# Fitting a Minibinder to a Rhodanese-Related Sulfurtransferase

A histidine, whose ring can both stack and form hydrogen bonds, sits beside an isoleucine on one helix of a rhodanese-related sulfurtransferase from Actinomycetes. This protein was the target for a 68-residue minibinder.

Target sequence: MSYAGDLAPATAWDHIAAGAVLVDVRTEGEWTHIGVPDTSALNTEPVFIQWNLANGSNNPQFLAELLQAVPTEKSLVVLCRSGARSIAAATAATAAGYTAYNVLEGFEGEPDRYGDRVVNGWKNRKLPWR

Starting binder: MVIVAENEKGSTALFKIDDEWVDLYLKDKNGDIQEFSLLKDDEEAVEKLIKKMLEFLNAPIIEVEVEE

Predicted complex (target, then binder):
Amino acid sequence: MSYAGDLAPATAWDHIAAGAVLVDVRTEGEWTHIGVPDTSALNTEPVFIQWNLANGSNNPQFLAELLQAVPTEKSLVVLCRSGARSIAAATAATAAGYTAYNVLEGFEGEPDRYGDRVVNGWKNRKLPWR
Amino acid sequence: MVIVAENEKGSTALFKIDDEWVDLYLKDKNGDIQEFSLLKDDEEAVEKLIKKMLEFLNAPIIEVEVEE
């Protein structure tokens, strides 16, 4: 298996409430300019580690950063903008020994044919964010 | 500006530029997705993502839509 599976955003919330660590693998620019998940109601904070660097290339330190931030016995819930980068990151984490899930739809959802992100995703599903 | 393109093999690309971002959303015929988002202040963002789009589409283009 390449990773533990896909979770809808609300199901991902339930996993985090049960002790899984939310790992947001978007870029720093996205965190700053778009916003981030807010899990403070669950008394926990997301872990932020870029899957791709600001220049668009893959972050070669991703696994090293993840291993420093989260013990391997913790389950991971991995989130990106629309769900594609987070599958790659969850797959890499699984190869390193984690149980890692992907958050379907990501933070903002897939764009429609006009490039708008108005239906799916953590934000559009009205989960907390700041 | 949004550009949507499809090639003969069923691969599609959506390329979008707004005030802050250059976005590229790629989907092949099997539904596999790649996505890239670069801040517009990276002077090479447009060139980088156009290059990725052309490499991905790698077959004759059968449909293009452009929205300003």
């Amino acid at each position: 298996m390449s990773y533990a599976g896909d979770l809808a955003p609300a199901t991902a919330w339930d996993h985090i409430a049960a002790g899984a660590v939310l790992v947001d693998v978007r870029t720093e620019g996205e965190w700053t300019h778009i916003g981030v998940p807010d899990t403070s109601a669950l008394n926990t904070e997301p872990v932020f580690i870029q899957w791709n660097l600001a220049n668009g290339s893959n972050n070669p330190q991703f696994l090293a950063e993840l291993l420093q931030a989260v013990p391997t016995e913790k389950s991971l819930v991995v989130l990106c903008r629309s769900g594609a980068r987070s599958i790659a990151a969850a797959t890499a984490a699984t190869a390193a020994g984690y149980t890692a899930y992907n958050v379907l739809e990501g933070f903002e959802g897939e764009p429609d044919r006009y490039g708008d992100r108005v239906v799916n995703g953590w934000k559009n599903r009205k989960l907390p964010w700041r | 500006m949004v550009i949507v393109a499809e090639n003969e093999k069923g691969s599609t690309a959506l390329f979008k530029i707004d005030d802050e971002w250059v976005d590229l959303y790629l989907k092949d015929k099997n539904g596999d997705i790649q996505e890239f988002s670069l801040l517009k202040d990276d002077e090479e963002a447009v060139e980088k993502l156009i290059k990725k789009m052309l490499e991905f589409l790698n077959a004759p283009i059968i449909e293009v839509e452009v929205e300003e």

All structures and binding outcomes here were computed predictions, with nothing tested in the laboratory. Each step made substitutions in the current lead, the best design up to that point.

## Step 1: Glu20Gln, Trp21Phe and Lys48Glu

These substitutions altered a loop, the third strand and the helix of the starting binder, which had no reliable pose and hence no assignable contacts. Predicted binding stayed about the same. The variant also lacked a settled pose and was set aside.

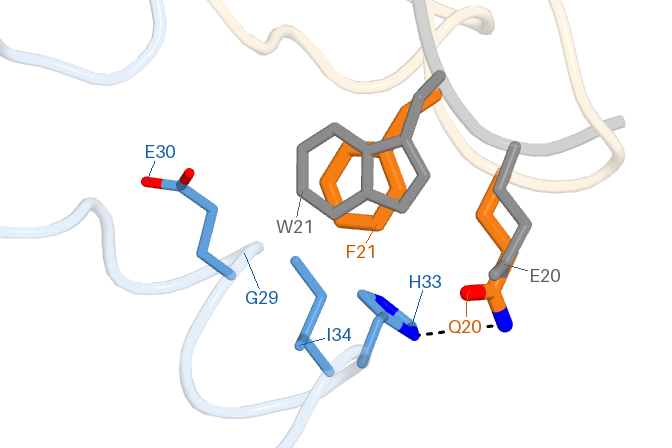
Trp21Phe and Glu20Gln, with old side chains in gray, new ones in orange, and target Gly29, Glu30, His33 and Ile34 in blue. These views use one predicted model apiece and draw its polar contacts as dashes; the text counts only contacts that most of the models share.

## Step 2: Asp23Ala, Tyr25Glu and Lys48Met

Two third-strand residues and the helix lysine, all without known partners, were replaced. The variant was predicted to bind worse. With neither design placed reliably, no contact could explain why.

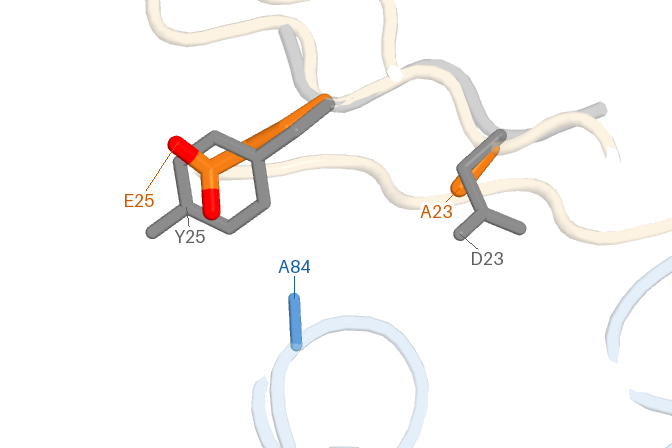
Tyr25Glu and Asp23Ala with target Ala84, the old binder laid onto the new pose.

## Step 3: Val2Tyr and Glu35Tyr

Tyrosines replaced a first-strand valine and a fourth-strand glutamate, neither with defined contacts. Predicted binding worsened, and the pose remained uncertain.

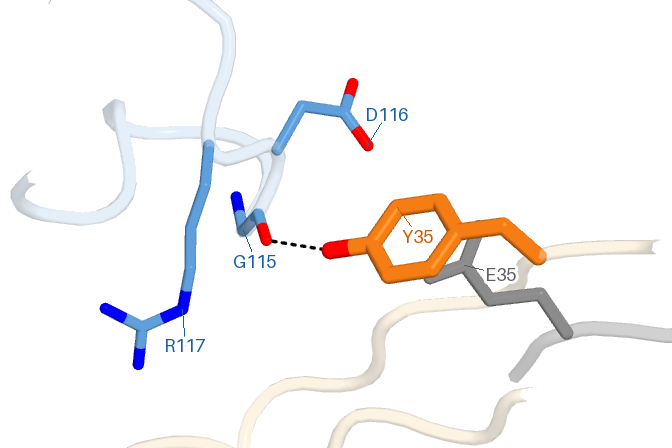
Glu35Tyr with target Gly115, Asp116 and Arg117, the old binder superposed on the new pose.

## Step 4: Lys48Ile

The binder's helix lysine, still without an identified partner, became a hydrophobic isoleucine. The prediction was essentially unchanged, and no clear pose emerged.

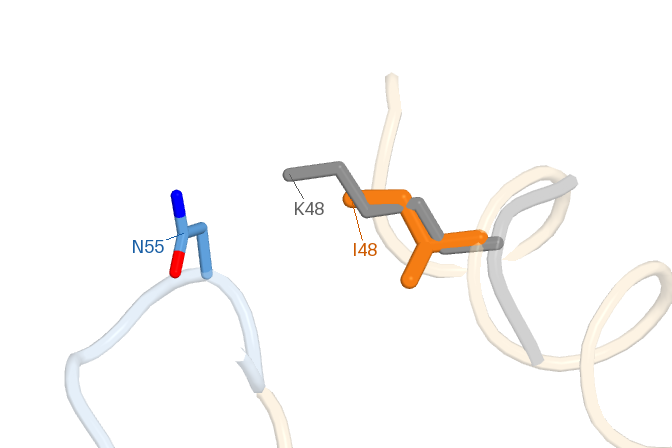
Lys48Ile with target Asn55.

## Step 5: Trp21Phe and Glu35Leu

The still unplaced binder received a smaller ring on its third strand and lost a charge on its fourth. It was predicted to bind worse, again without a dependable pose. The starting design remained the current lead.

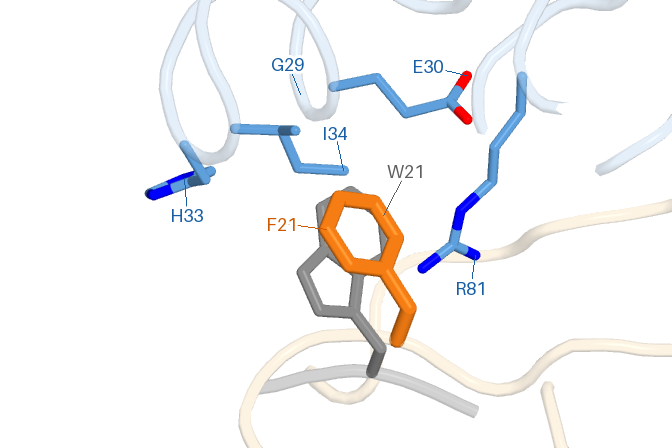
Trp21Phe with target Gly29, Glu30, His33, Ile34 and Arg81.

## Step 6: Trp21Leu and Ser37Thr

Leucine replaced the binder's tryptophan, and a fourth-strand serine gained a methyl group. Neither old residue had an established contact. This variant was predicted to bind better and became the current lead.

A defined interface appeared. Binder Leu21 packed against target His33 and Ile34, while Thr37 rested on target Glu30 and hydrogen-bonded to Arg81. Leucine may have fitted this helical patch better than an aromatic ring, and threonine may have steadied the strand, but their contributions were not separated.

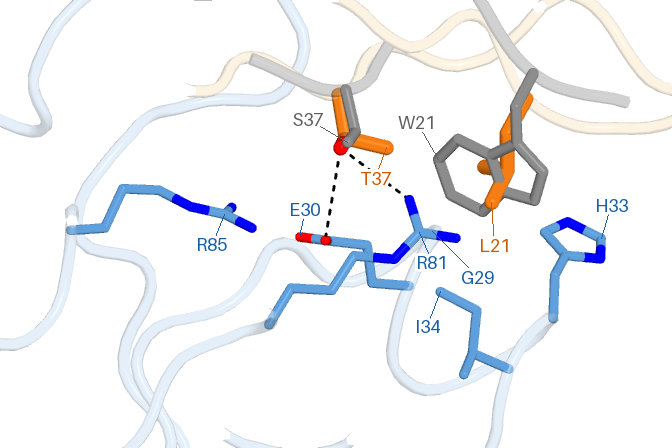
Trp21Leu and Ser37Thr with target Glu30, His33, Ile34 and Arg81.

## Step 7: Leu21Met and Phe36Val

Binder Leu21 lay against target His33 and Ile34, whereas Phe36 only grazed Gly56. Replacing both weakened predicted binding. The new residues kept those contacts, and binder Glu20 even gained a hydrogen bond to target His33. Methionine's flexibility or the lost phenyl ring may have carried a cost that the contacts did not reveal.

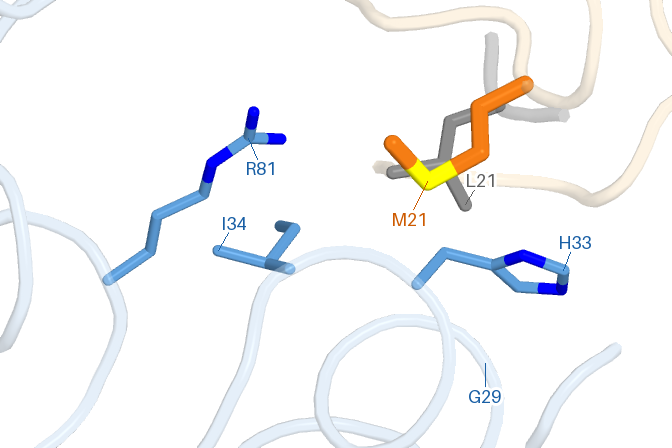
Leu21Met with target Gly29, His33, Ile34 and Arg81.

## Step 8: Ile33Ala

Binder Ile33, on the fourth strand, leaned on target Ala84. Trimming it left predicted binding about level, and isoleucine was retained. Alanine scarcely reached Ala84, suggesting that this packing contributed little.

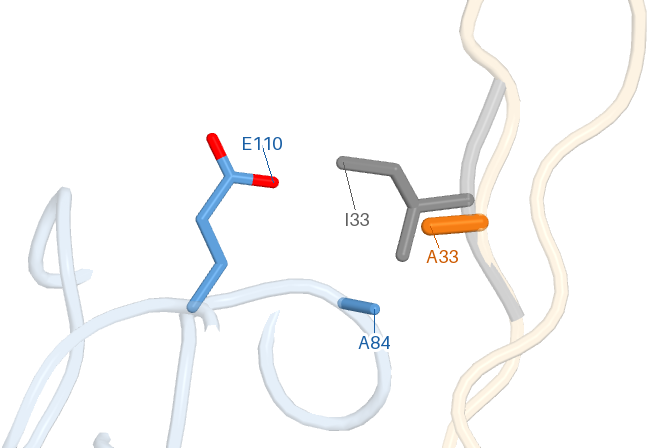
Ile33Ala with target Ala84 and Glu110.

## Step 9: Leu38Ile

Binder Leu38 sat against target Asn55. With its isomer in place, the design was predicted to bind better and was carried forward. Ile38 kept the same partner, while binder Val2 gained packing with target Gly115 and binder Leu14 lost it with Arg113. Isoleucine's β-branched side chain favors strands, so it may have helped by supporting the fourth strand's shape.

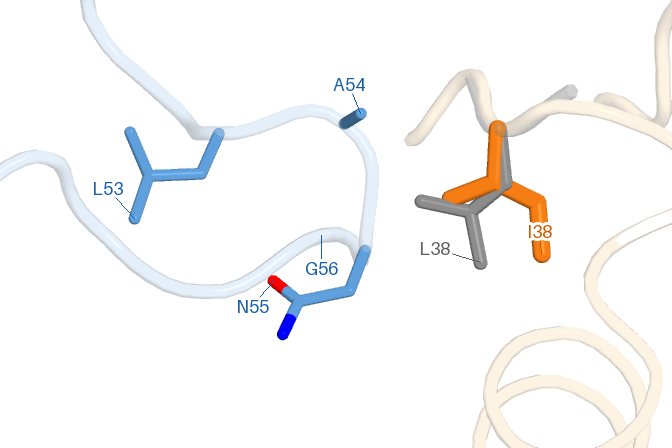
Leu38Ile with target Leu53, Ala54, Asn55 and Gly56.

## Step 10: Leu14Tyr, Glu35Trp and Thr37Glu

Binder Leu14, on the second strand, touched target Pro111 and Gly115. Glu35 made a hydrogen bond to target Ser82 and a salt bridge to Arg117, and Thr37 hydrogen-bonded to target Glu30 and Arg81. The triple variant was predicted to bind far worse.

It no longer had a reliable pose. Tryptophan could not supply the salt bridge, and glutamate at 37 may have repelled target Glu30, although no single substitution could be blamed.

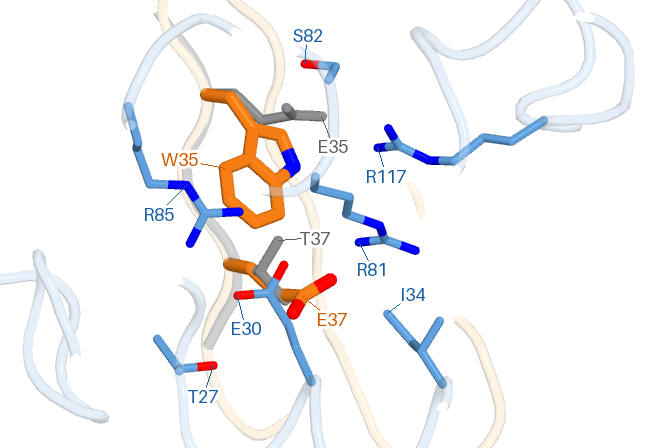
Glu35Trp and Thr37Glu with target Glu30, Arg81, Ser82 and Arg117, the variant laid onto the earlier pose.

## Step 11: Leu14Phe and Tyr25Met

Both old residues met one target loop, Leu14 at Pro111 and Gly115, and Tyr25 at Pro111 and Glu110, with a hydrogen bond to the latter. Predicted binding hardly moved, so the current lead stood.

The replacements preserved their packing, but the hydrogen bond disappeared, as did packing by binder Val2 and Lys16 against the same loop. This surface seemed tolerant of different nonpolar shapes, unless opposing effects cancelled.

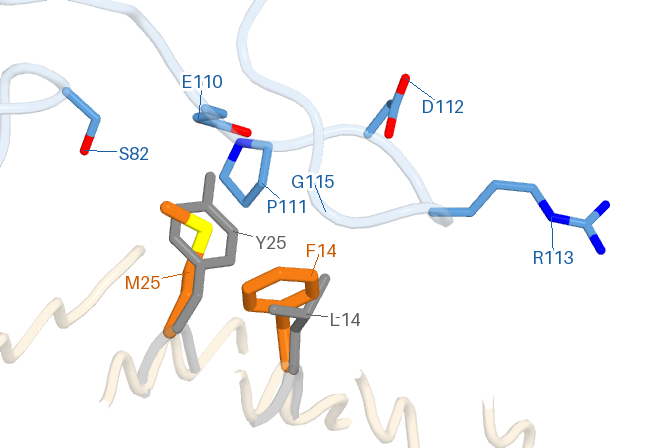
Tyr25Met and Leu14Phe with target Glu110, Pro111 and Gly115.

## Step 12: Phe36Tyr

Binder Phe36 brushed target Asn52 and Gly56 from the fourth strand. Adding a hydroxyl improved predicted binding, and the substitution was kept. Tyr36 made the same faint contacts, leaving the gain unexplained.

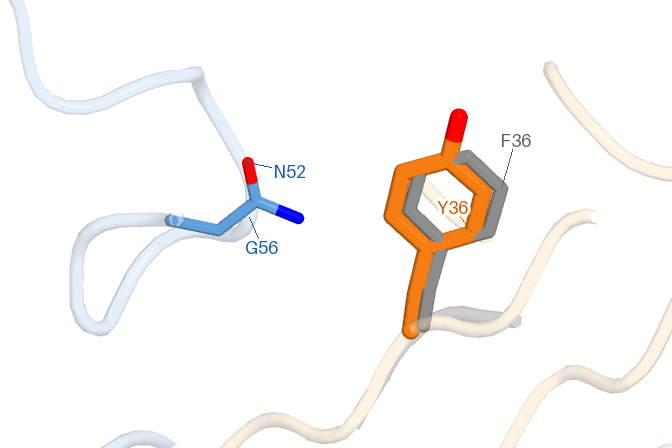
Phe36Tyr with target Asn52 and Gly56.

## Step 13: Leu14Asn

A polar amide replaced the binder leucine that covered target Pro111 and Gly115. The result was predicted to bind worse. Asn14 still met Pro111 and hydrogen-bonded to the backbone of target Asp112, but lost Gly115. Given the earlier tolerance of phenylalanine, nonpolar coverage probably mattered more here than an added hydrogen bond.

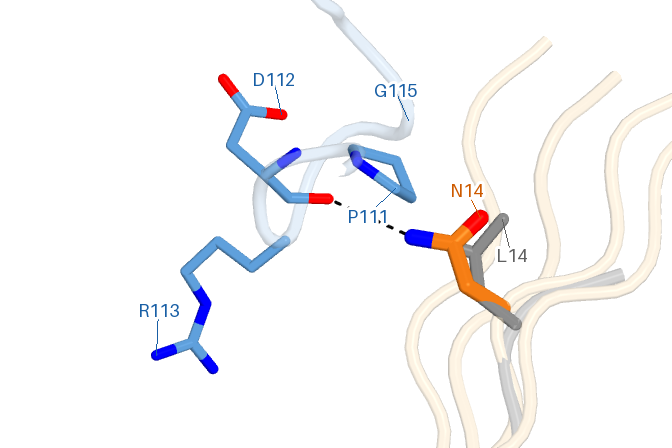
Leu14Asn with target Pro111, Asp112, Arg113 and Gly115.

## Step 14: Asp42Glu

Asp42, in a binder loop, lightly touched target Asn55. Lengthening it by one methylene made predicted binding worse. Glu42 found no steady partner, and the salt bridge from binder Asp23 to target Arg117 was lost. The shorter aspartate may have suited the loop's geometry better.

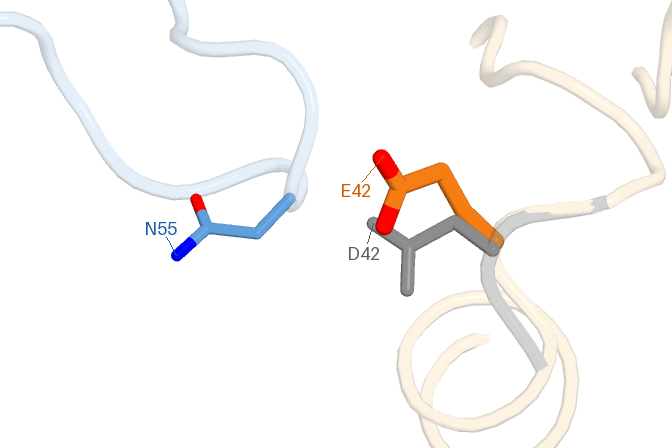
Asp42Glu with target Asn55.

## Step 15: Val4Asn, Glu20Tyr and Leu39Tyr

On the binder's first strand, Val4 just reached target Arg113. Loop residue Glu20 lay against target His33, and fourth-strand Leu39 skimmed Gly29, His33 and Ala54. The variant was predicted to bind better, and all three substitutions entered the current lead.

Asn4 hydrogen-bonded to the backbone of target Arg113, and Tyr20 kept the contact with His33. Tyr39 packed against target Gly29 and His33 and hydrogen-bonded to Glu28. Binder Leu14 regained Arg113, while Asp23 lost its bridge to Arg117, which therefore seemed dispensable. Surrounding the histidine with rings and turning marginal contacts into hydrogen bonds plausibly helped, though no substitution was tested alone.

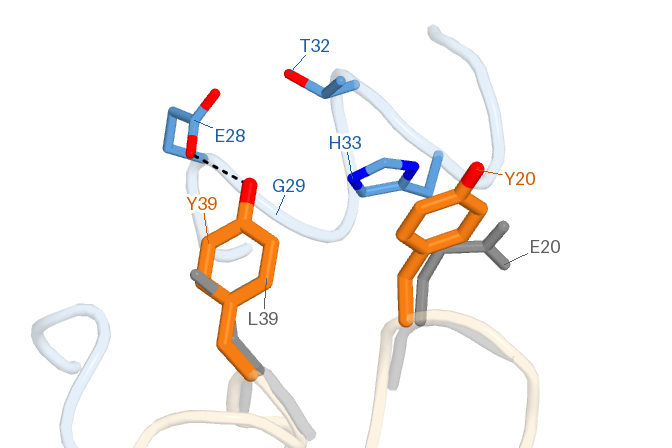
Leu39Tyr and Glu20Tyr with target Glu28, Gly29, Thr32 and His33.

## Step 16: Asp42Glu

The loop substitution recurred in the new lead, where binder Asp42 still grazed target Asn55. Predicted binding was far worse. Glu42 only brushed target Ala54 and Asn55, while binder Thr37 lost its hydrogen bond to Glu30 and Ile38 its packing against Asn55. As in step 14, contacts were lost elsewhere, suggesting that this loop influenced how the sheet sat.

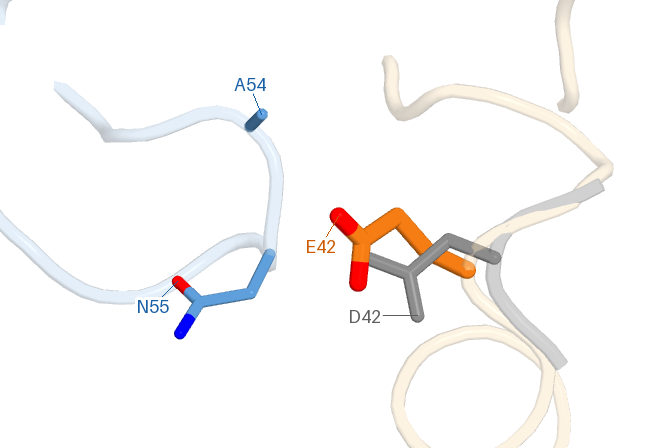
Asp42Glu with target Ala54 and Asn55.

## What the target favored

The best design came from step 15 and carried Val4Asn, Glu20Tyr, Trp21Leu, Phe36Tyr, Ser37Thr, Leu38Ile and Leu39Tyr. It was predicted to bind far better than the start, through a confidently modelled interface.

Final binder: MVINAENEKGSTALFKIDDYLVDLYLKDKNGDIQEYTIYKDDEEAVEKLIKKMLEFLNAPIIEVEVEE

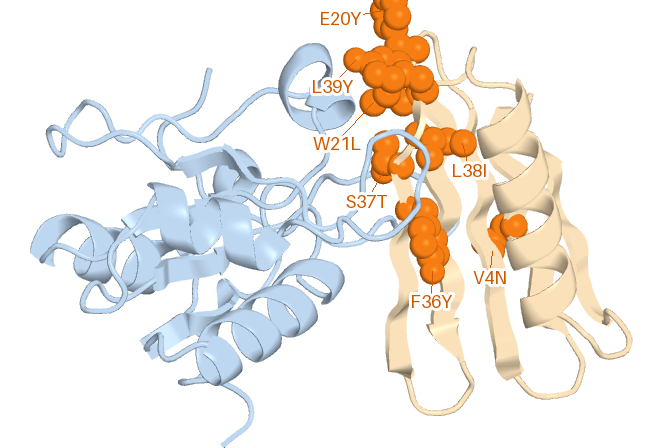
The final complex, with the target pale blue, the binder pale orange, and side chains that differ from the start as orange spheres.

The predictions favored a sheet that paired nonpolar packing with a polar center. Around target His33, they favored leucine at binder position 21 and tyrosines at 20 and 39. At the center, binder Thr37 offered a small hydroxyl-bearing side chain to target Glu30 and Arg81, while the acidic Asp23 and Glu35 paired with target Arg81 and Arg117, respectively. Along the target loop from Glu110 to Gly115, the preferred design had a hydrophobic residue at binder position 14, backbone hydrogen bonds from Asn4 and Lys16, and Tyr25 and Lys27 engaging Glu110.

Single substitutions gave the clearest support to binder Leu14, Tyr36, Ile38 and Asp42; the other preferences rested on grouped changes or modelled contacts. The predictions argued against a small polar residue at 14, glutamate at 42, and the combination of bulky rings at 14 and 35 with a negative charge at 37.